# Side-Chain Recognition Between a Nanobody and a Cyanobacterial Endonuclease

The target is an endonuclease domain-containing protein from Cyanobacteriota, possibly a single domain of it.

Target sequence: MTDLDLSLLSGRNRRIPEILLQRARELRLRQTTAECILWECLRSRRLHGFKFRRQHNIGRFIADFYCHEAKLVIELDGLVHKRQPEKDAERDAWMQACGLKVLRFENRRVFDDIEEVLEDIGRCLPG

Starting nanobody binder, numbered sequentially along the chain: DVQLQASGGGSVQAGGSLRLSCVASQNLSNIIFVGWYRQVPGSQRERVALIFMSPLTEAGSVEGRFTISRDNAKNSIYLQMNNLKPEDSAVYYCRALGNKFYWGQGTQVTVSS

Backbone model:
């Protein structure tokens, strides 16, 4: 018998304080906004004529942005309080073994330091 | 080419307020973001605020005292500066990213003790 008590699953979600749930929604929205802003800067060959792709599959991973001509992966990290450096290092090592360069930015830099972000990306492009 | 005209500078006593304006020669919908920058003689320019046009997002401020906003009807970007301090004295510039970067002419802000 495969009885799943959906009321327990629903009730478990209701125990989360509304302030924490609102915080989680705000963080997700801010991450999405940062991705949209950076995409507006990269799309249509706007950065030095190079083509970037958004949400690009590379093996079992999905890169936030990818430029094939430069073999460049760009990752935006959320403002979430914790990092998972073990998983990030494993992913980066795999991508580097495939000949990809990985450039990682905190989401806040898109909002606060976009010119420097674009300069850092530009330094990784050939030419 | 995008032409940017910054204005609204002047002299004010510490604790006062000023509102700077940056008027663009082209429709703001073609601009990705606008930043406000300031420069004291002998120093590099420092960014004090940014506004992104799509999605509309404001970022950066000096200790929460500076607020950036836009008025699409007037093709204008504003920097509201409150509780001004003598160290805010500088030449203020606006900069836009459209198809390339453009700088506006500066406007002097002087805050006296």
């Amino acid at each position: 018998m495969t009885d799943l008590d959906l009321s327990l699953l629903s009730g478990r979600n209701r125990r989360i304080p509304e302030i924490l749930l609102q915080r989680a929604r705000e963080l997700r929205l801010r991450q999405t906004t940062a991705e949209c802003i950076l995409w507006e800067c990269l799309r249509s060959r706007r950065l030095h004529g190079f083509k970037f792709r958004r949400q690009h599959n590379i093996g079992r991973f999905i890169a936030d942005f990818y430029c094939h001509e430069a073999k460049l992966v760009i990752e935006l990290d959320g403002l979430v309080h914790k990092r998972q450096p073990e998983k990030d290092a494993e992913r980066d090592a795999w991508m580097q073994a495939c000949g990809l360069k990985v450039l990682r930015f905190e989401n806040r830099r898109v909002f606060d330091d976009i010119e420097e972000v674009l300069e850092d990306i530009g330094r990784c492009l050939p030419g | 080419d995008v032409q940017l005209q910054a204005s609204g500078g002047g002299s004010v006593q510490a604790g006062g307020s000023l509102r700077l304006s940056c008027v663009a020669s082209q429709n703001l919908s073609n601009i990705i973001f606008v930043g406000w920058y300031r420069q004291v003689p002998g120093s590099q320019r420092e960014r004090v605020a940014l506004i992104f046009m799509s999605p509309l997002t404001e970022a950066g401020s000096v200790e929460g005292r500076f607020t950036i906003s836009r008025d699409n009807a007037k093709n204008s970007i504003y920097l509201q500066m409150n509780n001004l301090k003598p160290e805010d004295s500088a030449v203020y510039y606006c900069r836009a990213l459209g198809n390339k970067f453009y700088w506006g002419q500066g406007t002097q802000v002087t805050v006296s003790s």

All structures and outcomes here are computed by a prediction model rather than measured, and real binding may differ.

## Step 1. Position 95

Swapping R to P at position 95, in the binder's CDR3, makes predicted binding weaker. R95 only grazes target E115, yet the variant has no reliable placement on the target. Proline removes a positive charge near that acid and constrains the backbone, and either could matter. The starting design remains the parent.

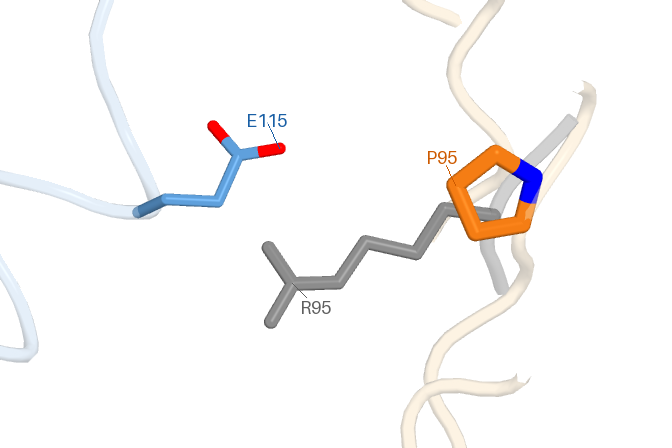
R to P at position 95 near target E115, overlaid on the parent's pose, with the old side chain gray, the new one orange and the target blue. Here and below, any dashes link polar atoms that lie close in one sampled model; the text counts only contacts that most of the models share.

## Step 2. Position 55

With P to M at position 55, in CDR2, predicted binding is again weaker. The proline rests against target T33, whereas the methionine variant finds no convincing pose. The rigid ring may help shape the loop, so P55 stays.

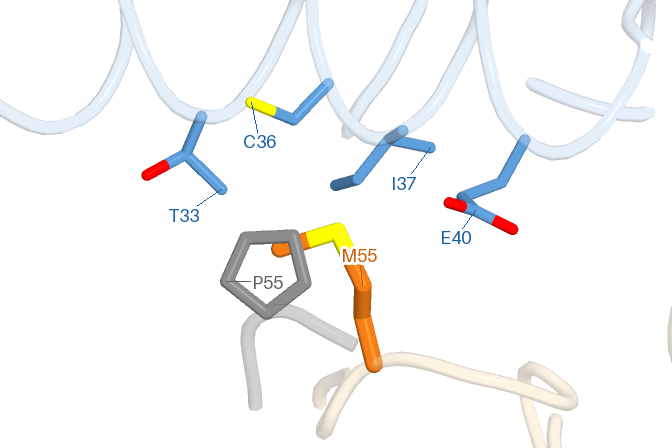
P to M at position 55, with target T33, C36, I37 and E40.

## Step 3. Position 33

F to Y at position 33, in CDR1, weakens predicted binding and is dropped. F33 lies against target I114 and E115. The tyrosine variant cannot be placed with confidence, perhaps because its hydroxyl sheds water without finding a partner.

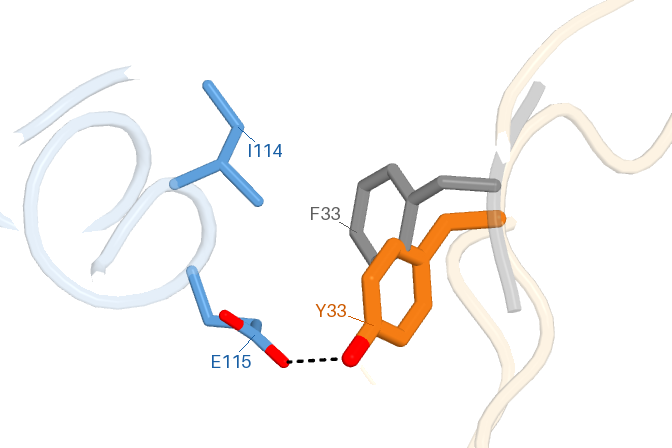
F to Y at position 33, with target I114 and E115.

## Step 4. Position 32

I to A at position 32, in CDR1, gives much stronger predicted binding. Isoleucine touches target E40, C41 and R46, while alanine keeps E40 and C41. Nearby, binder N30 gains a backbone hydrogen bond to target R46, binder F33 reaches target C41, and binder S54 meets target E40, although binder A59 loses its packing with target F111.

The smaller side chain probably lets the loops settle closer to the target's helix. This variant becomes the parent.

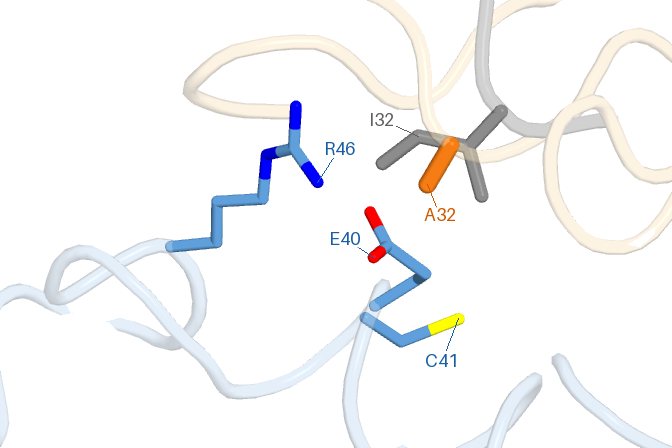
I to A at position 32, with target E40, C41 and R46.

## Step 5. Positions 52 and 100

Two swaps, F to L at position 52 in CDR2 and K to Y at position 100 in CDR3, leave predicted binding much weaker. F52 covers a hydrophobic patch formed by target I37, F111 and I114, while K100 has no steady partner. Leucine may cover that patch poorly, but the variant's pose is uncertain and the swaps cannot be separated here. Neither is kept.

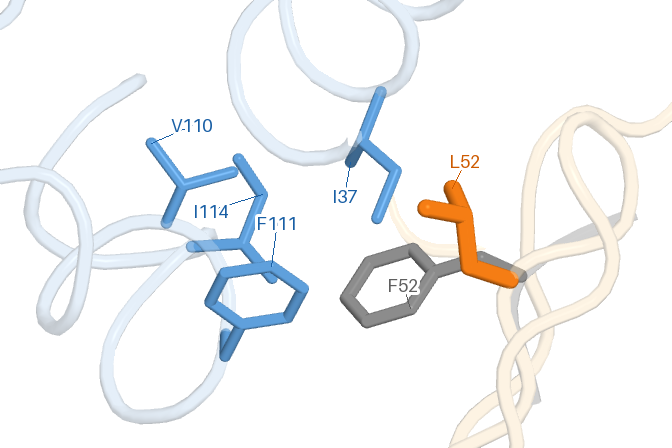
F to L at position 52, overlaid on the parent's pose, with target I37, V110, F111 and I114.

## Step 6. Positions 30, 31, 32 and 99

This step combines N to Y at position 30, I to Y at 31, A to E at 32 and N to Q at 99. Predicted binding is far weaker, and the parent stands.

In the parent, N30 makes a backbone hydrogen bond to target R46, which I31 and N99 only brush. No dependable pose emerges for the variant. Bulky rings could crowd CDR1, and a glutamate at 32 could be repelled by target E40.

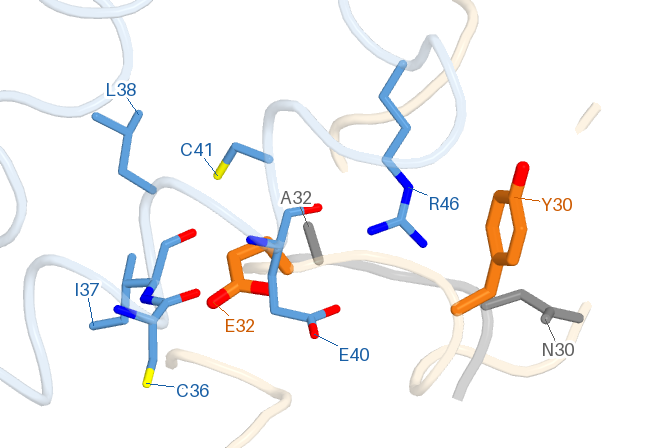
A to E at position 32 and N to Y at 30, overlaid on the parent's pose, with target I37, E40, C41 and R46.

## Step 7. Positions 29 and 54

Predicted binding, after S to R at position 29 in CDR1 and S to N at position 54 in CDR2, is stronger. S54 simply rests against target E40, whereas N54 also forms a hydrogen bond with it, as suits an amide beside a carboxylate. S29 skims target R46, and R29 only skims R43 and R46. The new bond is the more obvious explanation, though neither swap is tried alone. Both enter the parent.

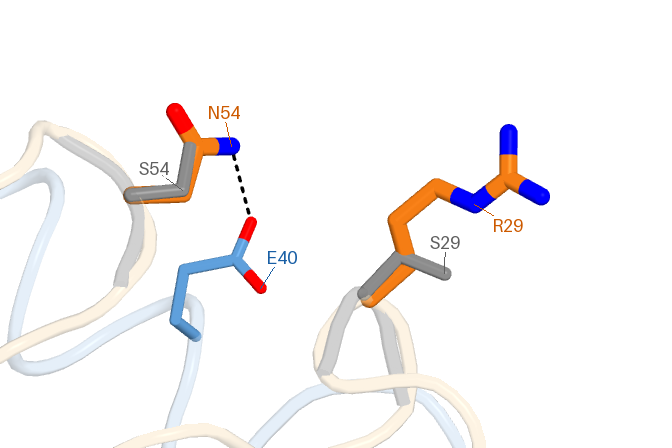
S to N at position 54 and S to R at 29, with target E40.

## Step 8. Positions 30, 52, 54 and 97

Together, N to D at position 30, F to L at 52, N to G at 54 and L to F at 97 weaken predicted binding sharply. Glycine removes the side chain that bonds to target E40, and leucine takes the ring off the hydrophobic patch. The other swaps alter residues touching target R46 and C41. With no trustworthy pose, the cause stays unresolved, and the set is discarded.

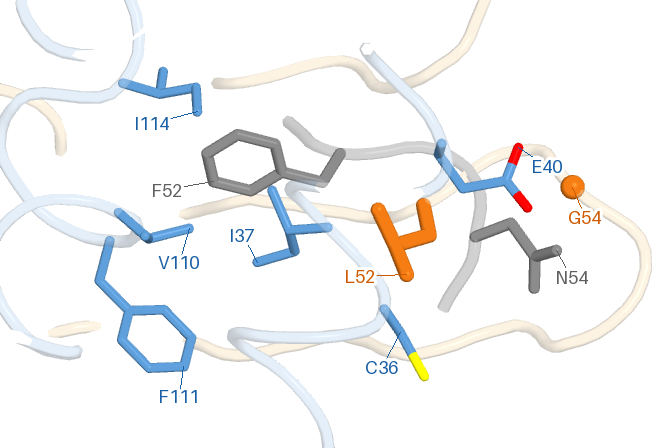
F to L at position 52 and N to G at 54, with target I37, E40, F111 and I114.

## Step 9. Positions 33, 52, 53 and 97

The swaps are F to W at position 33, F to Y at 52, M to L at 53 and L to Q at 97. Predicted binding is stronger, and all are carried forward.

Y52 keeps the packing on target I37, F111 and I114 and adds hydrogen bonds to the backbone of V110 and F111. Q97 still lies against target C41, as leucine does, but also bonds to the backbone of C41 and R46. W33 keeps target E115 while giving up C41 and I114. Position 53 has no steady contact either way.

Elsewhere, binder L50 picks up target I114, and binder F101 moves from target E115 to L47. Binder R47 loses its salt bridge to target D113, and binder G98 its backbone bond to target R46. The gain plausibly comes from polar groups that reach the target's backbone while preserving packing, but no swap is isolated.

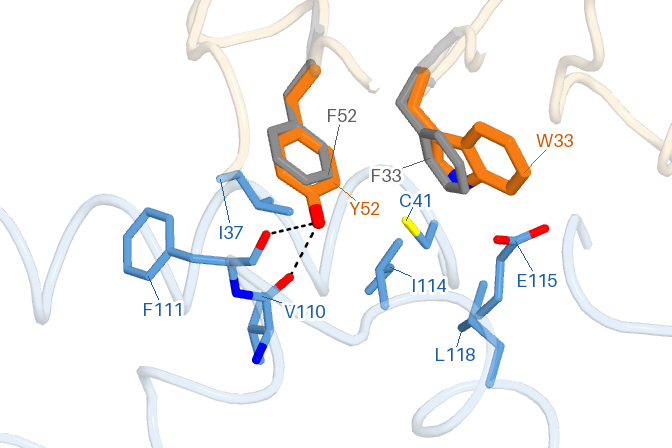
F to Y at position 52 and F to W at 33, with target I37, C41, V110, F111, I114 and E115.

## Step 10. Positions 29, 31, 59 and 95

R to T at position 29, I to R at 31, A to L at 59 and R to Y at 95 yield much weaker predicted binding. The parent's residues at 29, 31 and 59 make only glancing contacts, but R95 by now forms a salt bridge with target E115. Losing that charge pair may help explain why the variant has no settled pose. The parent is unchanged.

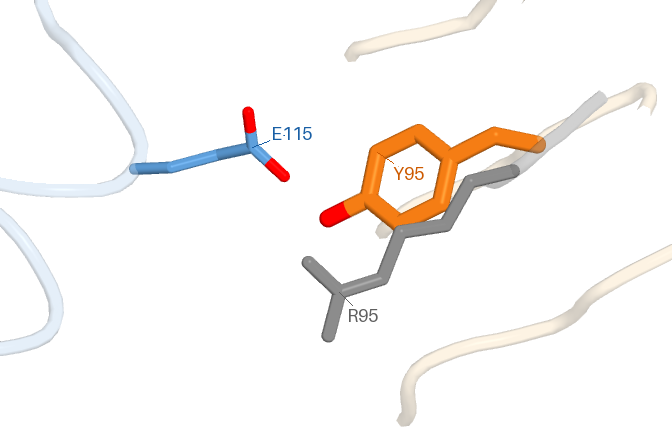
R to Y at position 95, overlaid on the parent's pose, with target E115.

## Step 11. Position 100

On its own, K to Y at position 100 makes predicted binding weaker. Neither residue touches the target consistently, so the contacts offer no explanation. K100 stays, and the result cautions against attributing all of step 5 to position 52.

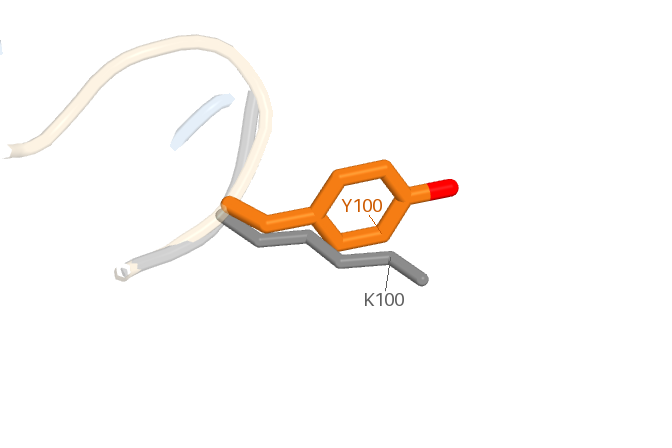
K to Y at position 100, with no target residue close enough to draw.

## Step 12. Position 32

Far weaker predicted binding follows A to R at position 32, so alanine stays. A32 fits against target E40 and C41, and the arginine variant has no reliable pose despite a charge complementary to E40. Isoleucine and glutamate, the latter among other swaps, also fare worse than alanine, which suggests that space is the constraint.

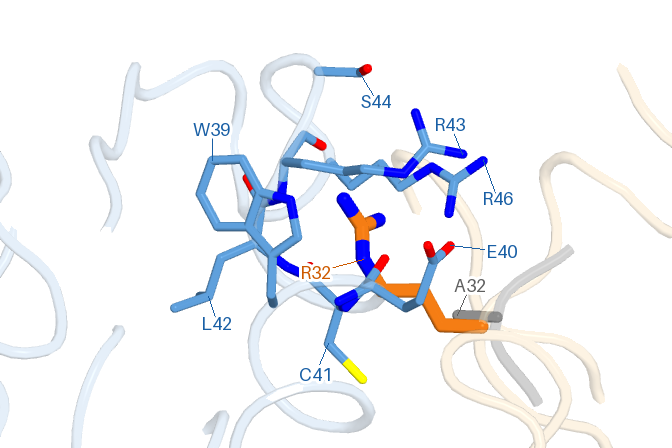
A to R at position 32, overlaid on the parent's pose, with target E40, C41, R43 and R46.

## Step 13. Position 33

W to V at position 33 greatly weakens predicted binding and is not kept. The tryptophan lies against target E115, and valine, whose variant cannot be placed confidently, is probably too short to fill that space. Considered with step 3, the site seems to favor a large ring without a projecting hydroxyl.

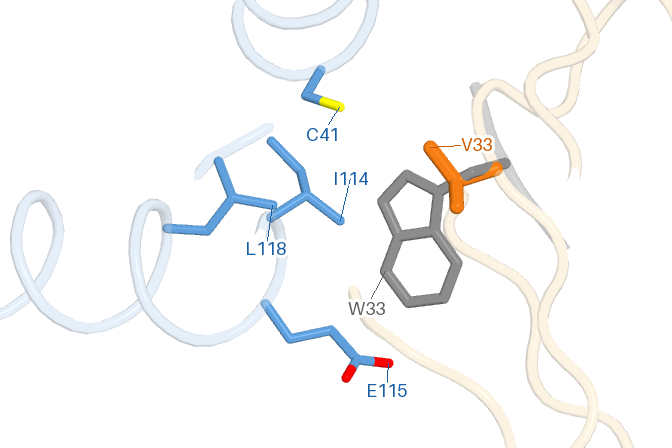
W to V at position 33, with target C41, I114, E115 and L118.

## Step 14. Positions 30, 52, 54 and 101

With N to T at position 30, Y to Q at 52, N to H at 54 and F to I at 101, predicted binding is much weaker. The swaps remove the ring on the hydrophobic patch and the ring that meets target L47 and L118. They also replace the asparagines bonded to target R46 and E40. The pose is uncertain, any of these could contribute, and the parent is retained.

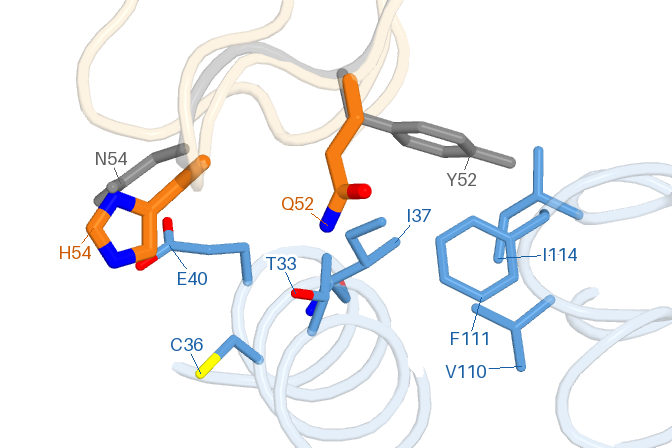
Y to Q at position 52 and N to H at 54, overlaid on the parent's pose, with target I37, E40, V110, F111 and I114.

## Step 15. Position 99

N to Q at position 99, in CDR3, leaves predicted binding essentially unchanged. N99 grazes target R45 and R46, while the longer Q99 forms hydrogen bonds to the backbone of S44 and R45. These bonds may only repay the cost of displacing water and ordering a flexible side chain. N99 stays.

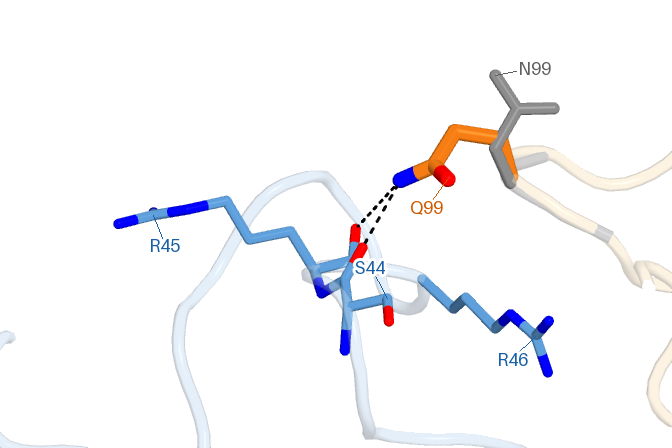
N to Q at position 99, with target S44, R45 and R46.

## Step 16. Positions 31, 57, 95 and 101

I to V at position 31, T to N at 57, R to S at 95 and F to Y at 101 produce far weaker predicted binding, and none is adopted. Serine cannot keep the salt bridge to target E115. N57 brings an amide to where threonine meets target I37 and F111, and Y101 adds a hydroxyl near target L47 and L118. I31 only brushes target R46. Lost charge and added polarity are both plausible causes, though no firm pose distinguishes them.

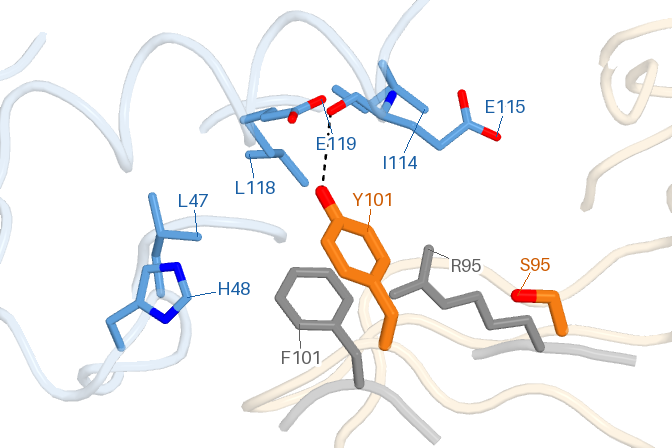
F to Y at position 101 and R to S at 95, with target L47, E115 and L118.

## What the predictions favor

The best design is the parent from step 9, which carries the swaps of steps 4, 7 and 9. Its interface is modelled with confidence, and its predicted binding is much stronger than the starting design's.

Final sequence: DVQLQASGGGSVQAGGSLRLSCVASQNLRNIAWVGWYRQVPGSQRERVALIYLNPLTEAGSVEGRFTISRDNAKNSIYLQMNNLKPEDSAVYYCRAQGNKFYWGQGTQVTVSS

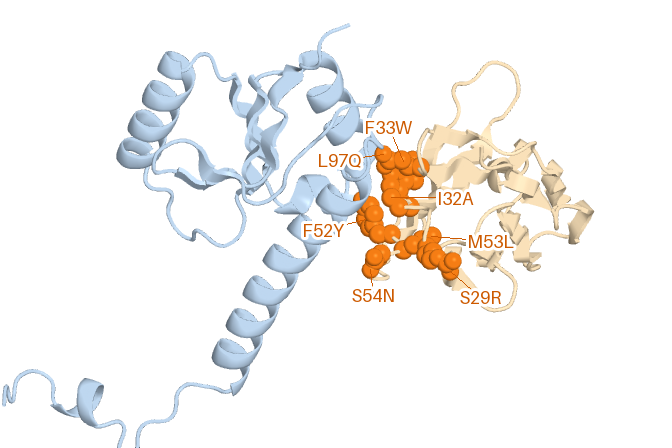
The final complex, with the target pale blue, the binder pale orange and the side chains that differ from the start as orange spheres.

The predictions favor a very small residue at binder position 32, against target E40 and C41, and a large ring such as tryptophan at 33. Binder Y52, flanked by L50 and T57, covers the target's I37, F111 and I114 patch, and binder F101 meets target L47 and L118.

Polar contacts surround this packing. Target E115 takes salt bridges from binder R47 and R95 and a hydrogen bond from binder Y37. Amides at binder positions 54 and 97 reach target E40 and the backbone of C41 and R46, with binder N30 also bonding to R46. Support for positions 52, 54 and 97 comes only from combined swaps.

The predictions disfavor bulk at binder position 32, valine or tyrosine at 33, methionine at 55 and tyrosine at 100. Every variant lacking the ring at 52 or the arginine at 95 also fares worse, so both are best preserved.